# Side-chain swaps in a minibinder against a Shewanella ferredoxin domain

The target was a 2Fe-2S ferredoxin-type domain-containing protein from Shewanella, or possibly one domain of it: MKIKIPKNVELKTLDNQIQFGCKSGFCGQCKSNLISGTVELIQTPIAILGTGEILACCCKSNSSIVIEQH

The starting design was an 82-residue minibinder: GLDKEVKAAKKELDALEKQAKKKSAKIAKHVALAAKELEKLAKEYDDKMLVIMVAGISKNAKEHGLNTKDLDKVVNAMKKNQ

The two are predicted to dock like this:
């Protein structure tokens, strides 16, 4: 399911829309595909990421974005 | 607590980093960072969250083609002792 997020939002605050675990970039539970838009890192992602993937708990939206968590 | 299991998990992550270096420098860097940060983060989280954290790293490493057999044994011990 795709999630639309407005600009300038720390994604770690969206507990109702995104499944989190540790919120510290470690466990990978918040791993998502960044479908469109841009993000900035607010903490270092520790879990391994593939192409197009983000850890939502490590990101702030720099634009309107669309993500998808599987 | 899980102090003994966290130390064992760090040891297995160090071994996993050596395995990862044969595959990808990027993957090895993430594994090394996980090993370095684990003991610090363990002081900030309860036992239930520590199990989630270490199990999550094991699952994530496995998805990227690493052999996590020994780390999974530590995760199982953590689940029993929490």

The site consisted mainly of two target loops, one carrying C22, S24, F26 and C27, the other I46, A47, I48 and L49. Binder helices 2 and 3 lay against both. Binder A34, L38, L41, M53 and I57 surrounded target F26, while binder K26, H30 and N60 hydrogen-bonded to the second loop's backbone.

All structures and binding changes here were computed, and none was checked by experiment. Each mutant was built from and compared with the reference, meaning the best design up to that point.

## 1. M53K+I57T

M53K+I57T was predicted to destabilize the complex severely, and no reliable binding pose emerged. Binder M53 had rested on target C22 and F26, and I57 on target F26 and A47. Putting a charge and a hydroxyl into that hydrophobic patch was probably costly, though the two effects could not be separated.

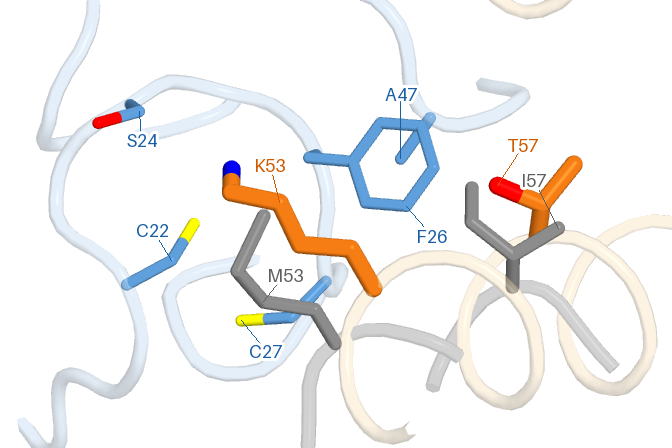
M53K+I57T, with old side chains in gray, new ones in orange, and target C22, S24, F26, C27 and A47 in blue. Here and below, any dashes link polar atoms that lie close in one sampled model; some don't hold up in repeat predictions, and the text doesn't count them.

## 2. I57Y

I57Y was predicted to strengthen binding greatly and became the reference. The tyrosine kept isoleucine's contacts with target F26 and A47, reached target I46 and hydrogen-bonded to its backbone. Binder Y45 also gained packing against target S24. The ring likely filled the space between the loops better than isoleucine had.

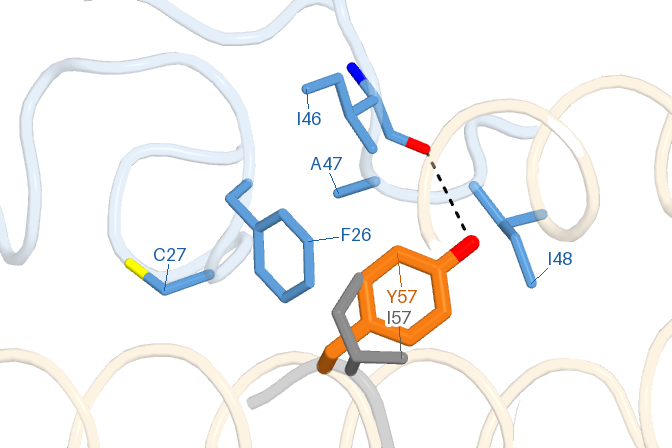
I57Y among target F26, C27, I46, A47 and I48.

## 3. Y45N+A61F

For Y45N+A61F, the prediction was much weaker binding. Binder Y45 had hydrogen-bonded to target S24 and the C22 backbone, whereas A61 had only grazed target I48. The mutant could not be placed with confidence, so crowding by the new phenylalanine was only a guess.

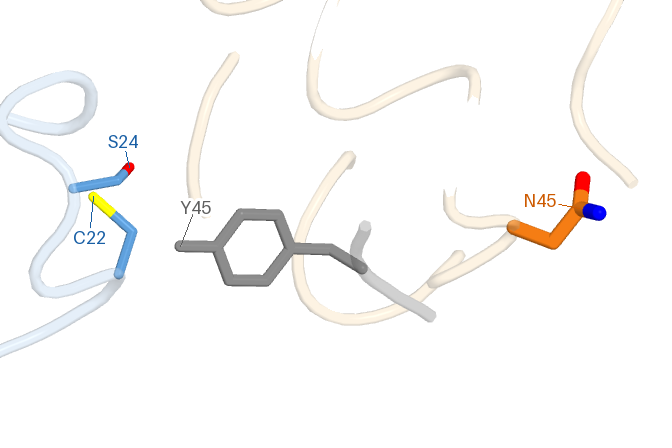
Y45N laid onto the reference pose, beside target C22 and S24.

## 4. M53R+V54I

Together, M53R+V54I were predicted to destabilize the complex substantially. Arginine still lay against target C22 and F26 and added hydrogen bonds to target S24 and the C22 backbone, while binder position 54 stayed peripheral. However, binder Y45 lost its bonds to those same partners, and L38 lost target F26. The new bonds seemed to come at the expense of existing interactions.

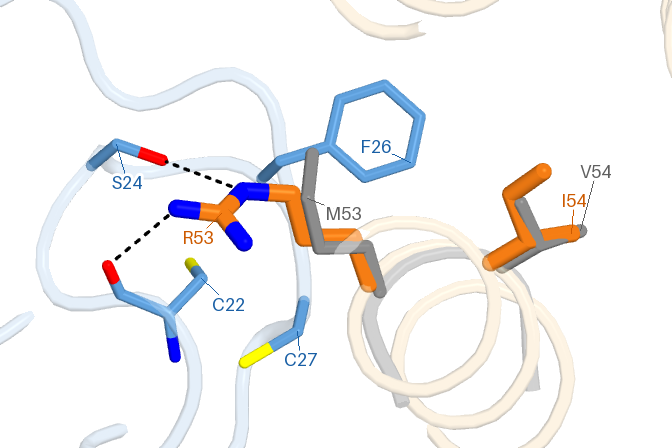
M53R+V54I facing target C22, S24, F26 and C27.

## 5. A34L+G56K

A34L+G56K was predicted to weaken binding sharply. The leucine kept target F26 and added I46, and the lysine reached target C27 and Q29, hydrogen-bonding to the latter. Meanwhile binder L38 left target F26, binder M49 left target G21, and binder Y45 repacked. One or both larger side chains may have pushed the interface out of its fit.

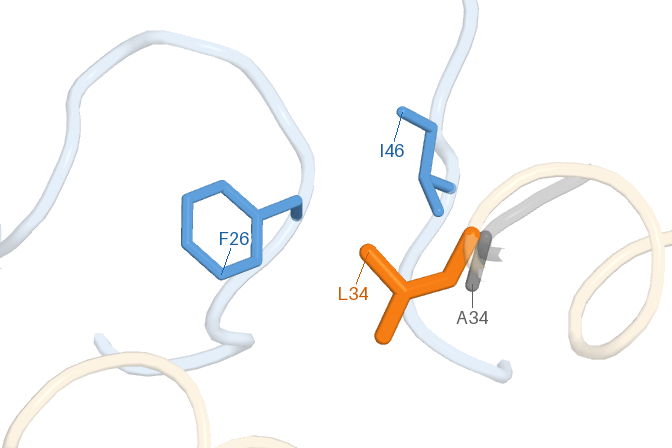
A34L next to target F26 and I46.

## 6. Y45N+Y57F

Y45N+Y57F was predicted to stabilize the complex, and both swaps were carried forward into the new reference. Binder N45 made no lasting target contact, and H30 lost its bond to the target P45 backbone. Binder F57 gave up tyrosine's hydrogen bond to target I46 but packed against target F26, I46, A47 and now I48, with a main-chain hydrogen bond to target C27.

Better seating of the ring may have outweighed the lost bonds, although neither swap was tested alone. Since Y45N was tolerated here, A61F became the likelier cause of the result in mutant 3.

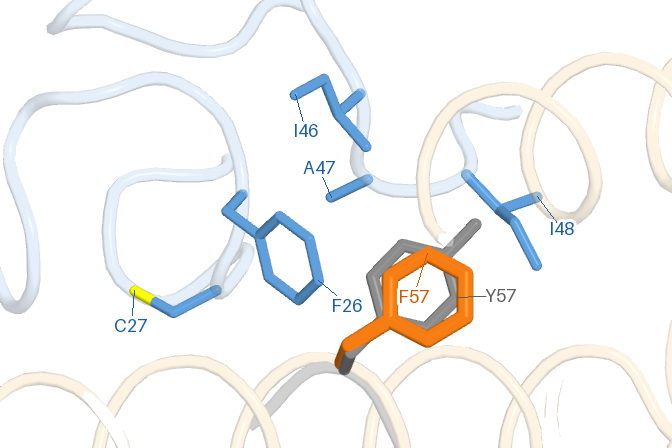
Y57F among target F26, C27, I46, A47 and I48.

## 7. V31F+F57M

With V31F+F57M, binding was predicted to weaken greatly, and the pose became uncertain. Binder V31 had only brushed target I48, while F57 had bridged both loops. A flexible methionine may have been a poor substitute for that ring, or position 31 may have lacked room for one.

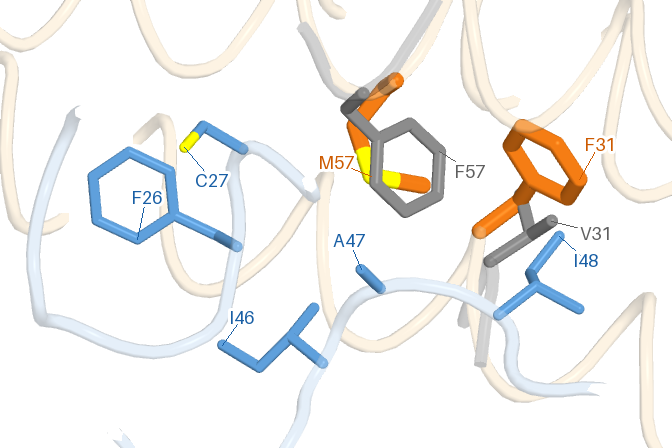
V31F+F57M with target F26, C27, I46, A47 and I48.

## 8. L41W

The single swap L41W was predicted to weaken binding. Tryptophan retained target F26 and reached S24, but binder L38 lost target F26 and binder F57 lost target I48. The added bulk apparently disturbed more useful packing than it supplied.

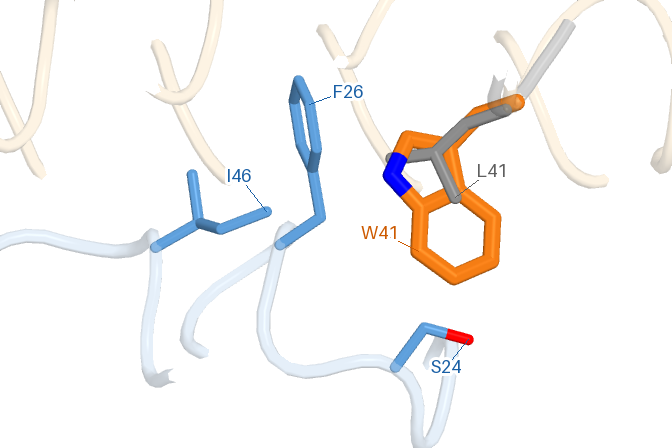
L41W near target S24, F26 and I46.

## 9. M49W

A large destabilization was predicted for M49W. The indole covered target G21 as well as methionine's partner C22, and binder H30 gained contacts with target P45 and I46. Binder L38 again came away from target F26, which may have mattered, but the contacts did not fully explain so large a drop.

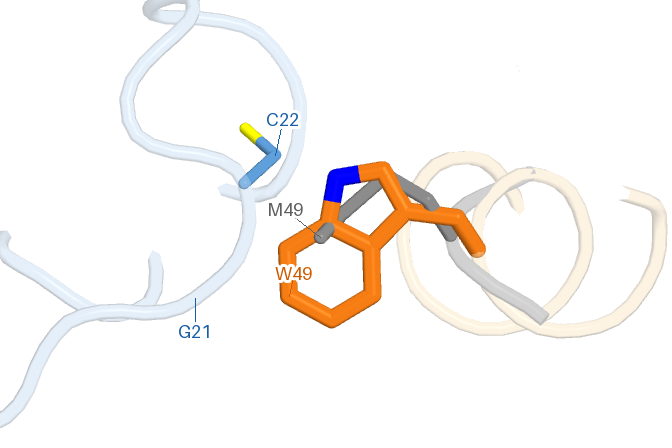
M49W beside target G21 and C22.

## 10. G56L

G56L was predicted to destabilize the complex. Where glycine had hardly met target C27, leucine lay against both C27 and Q29. Binder F57, however, lost target I48, and the salt bridge from binder E63 to target K31 broke. A side chain here may have wedged helix 3 into a less favorable position.

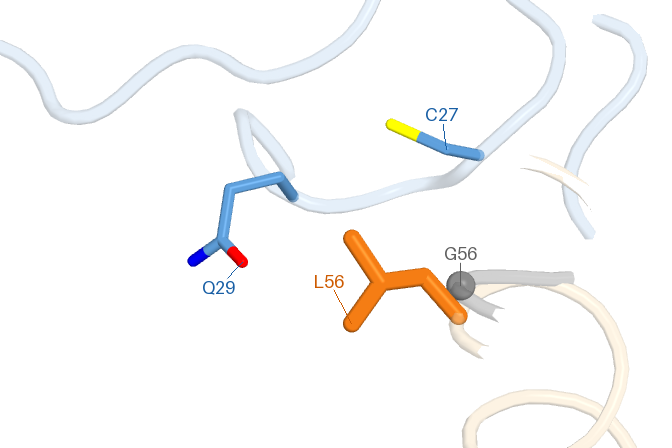
G56L facing target C27 and Q29.

## 11. F57L+N60Y

F57L+N60Y was predicted to weaken binding severely and gave no dependable pose. It replaced the ring spanning the loops along with binder N60, which had touched target I48 and bonded to its backbone. Too little volume at binder position 57, too much at 60, or both could have been responsible.

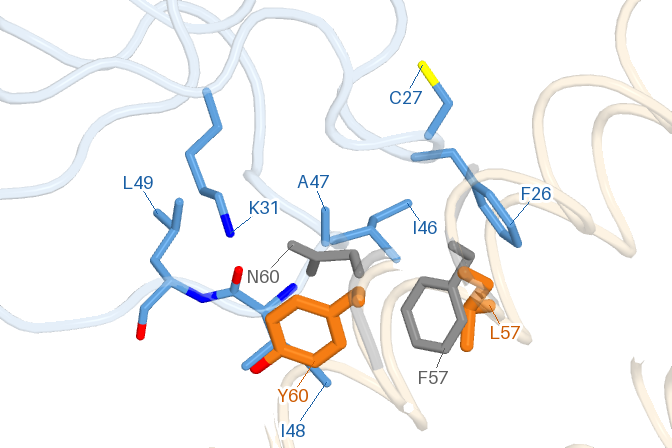
F57L+N60Y laid onto the reference pose, with target F26, C27, K31 and I46 through L49.

## 12. M53F

On its own, M53F was predicted to destabilize the complex greatly, leaving no trustworthy model of the contacts. Methionine had fitted against target C22 and F26. Because phenylalanine is also hydrophobic, the result suggested that shape mattered at this position.

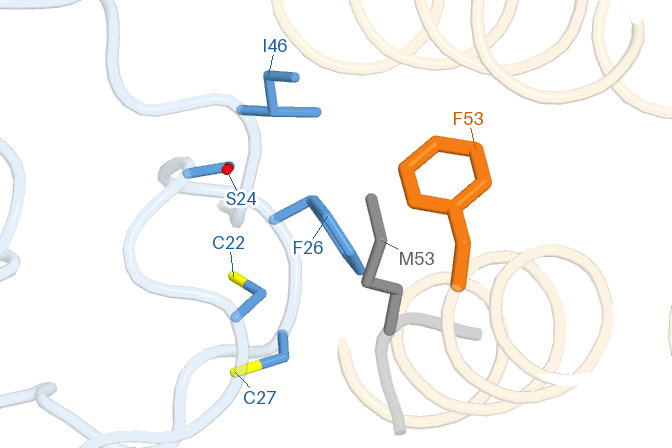
M53F with target C22, S24, F26, C27 and I46.

## 13. V31F+G56N

Binding was predicted to weaken markedly with V31F+G56N, and the binder found no convincing placement. Binder V31 and G56 had made only marginal contact with target I48 and C27, respectively. Both swaps added bulk, so these positions may have offered less space than their light contacts implied.

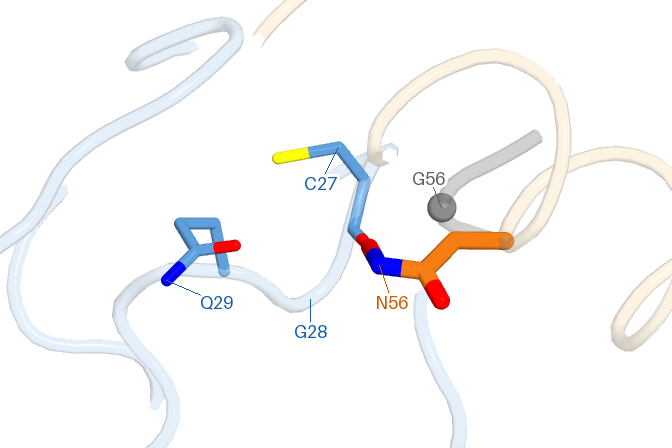
G56N beside target C27, G28 and Q29.

## 14. I27L+H30A

I27L+H30A was predicted to destabilize the complex strongly, with the pose left unresolved. Binder I27 had leaned on target I48, and H30 had packed against target A47 and I48 while hydrogen-bonding to the I46 and A47 backbone. Alanine's side chain cannot form such bonds, a plausible cause, though I27L may have contributed.

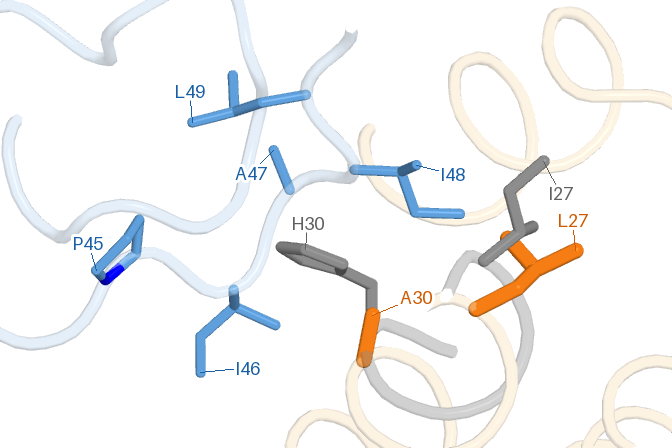
I27L+H30A along target P45 through L49.

## 15. M53W

M53W was predicted to weaken binding by a wide margin. Tryptophan still contacted target C22 and F26, and binder H30 and H64 gained packing on the other loop, but binder L38 lost target F26. As with M53F, a rigid ring seemed ill suited to the space that methionine had occupied.

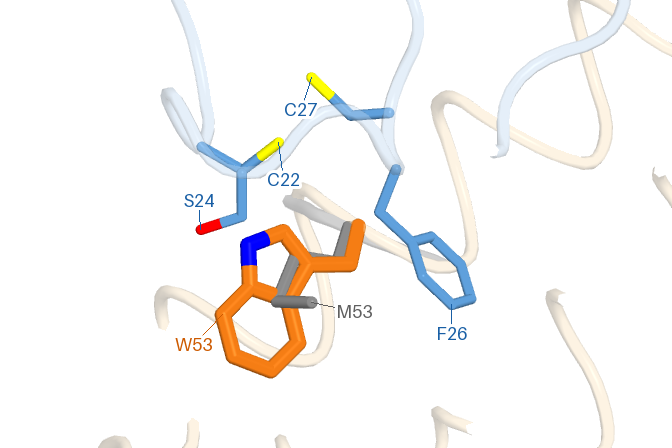
M53W facing target C22, S24, F26 and C27.

## 16. H30M+I52Q

The pair H30M+I52Q was predicted to make the complex far less stable and yielded no credible pose. Methionine kept bulk at binder position 30 but lacked histidine's hydrogen-bond donor, while glutamine put a polar group where I52 had met target G21. This again hinted that H30 mattered, without isolating it.

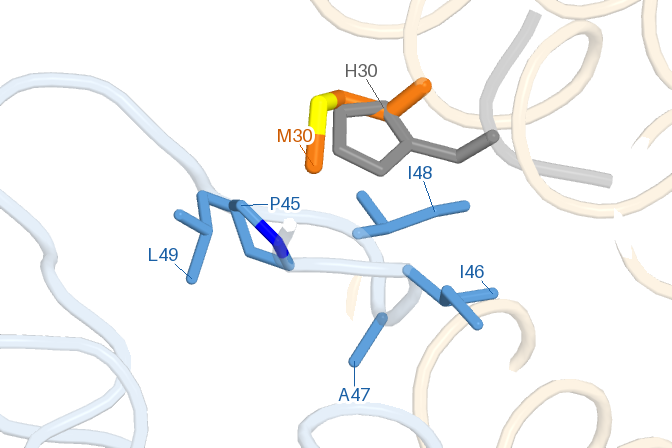
H30M along target P45 through L49.

## 17. L41K+N60S

L41K+N60S was predicted to leave binding essentially unchanged, so the reference stayed. Serine preserved asparagine's packing and backbone hydrogen bond with target I48. Lysine gave up target F26 and merely skimmed S24, and binder M53 lost target C22. Among other shifts, binder E37 picked up target F26, perhaps compensating.

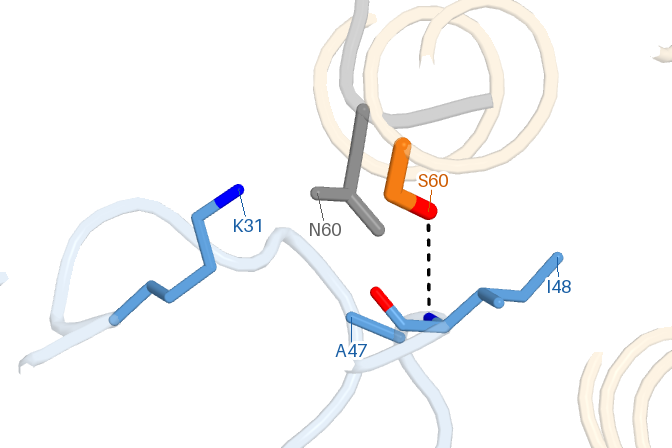
N60S near target K31, A47 and I48.

## The final design and what the predictions favor

The best design overall was mutant 6, which carried Y45N+I57F relative to the start and was predicted to bind much more strongly than that starting design: GLDKEVKAAKKELDALEKQAKKKSAKIAKHVALAAKELEKLAKENDDKMLVIMVAGFSKNAKEHGLNTKDLDKVVNAMKKNQ

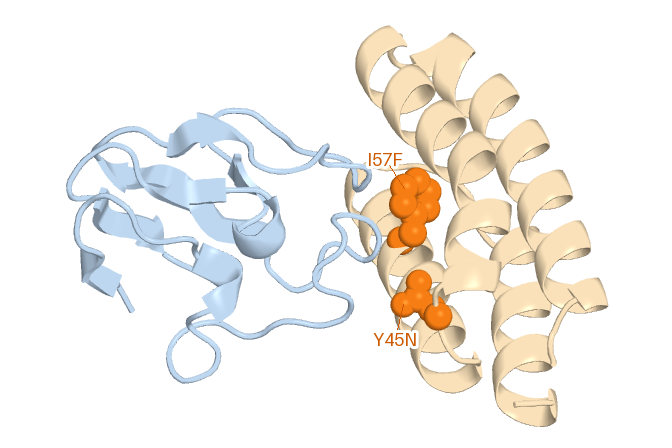
The final complex, with the target in pale blue, the binder in pale orange, and the side chains changed by Y45N+I57F as orange spheres.

The predictions favored an aromatic ring at binder position 57, bridging target F26 and the loop around I46. Tyrosine alone gave a large gain, and phenylalanine with Y45N did better still. Around target F26, they favored a snug aliphatic set of binder A34, L38 and M53. Every modelled pose that lost the L38 contact fared worse.

Along the second target loop, the favored design combined backbone hydrogen bonds from binder K26, H30 and N60 with packing of binder I27 and H64 on target I48. Nearby, binder E63 paired with target K31. Small polar residues suited binder position 60, and in paired swaps position 41 tolerated lysine and position 45 did without tyrosine.

The predictions argued against aromatic rings at binder positions 41, 49 and 53, and against replacing G56. Less certainly, since these came in pairs, they disfavored a positive charge at 53, phenylalanine at 31 or 61, and the loss of H30. Larger side chains often gained contacts of their own while their neighbors lost others, so a swap was best judged across the whole interface.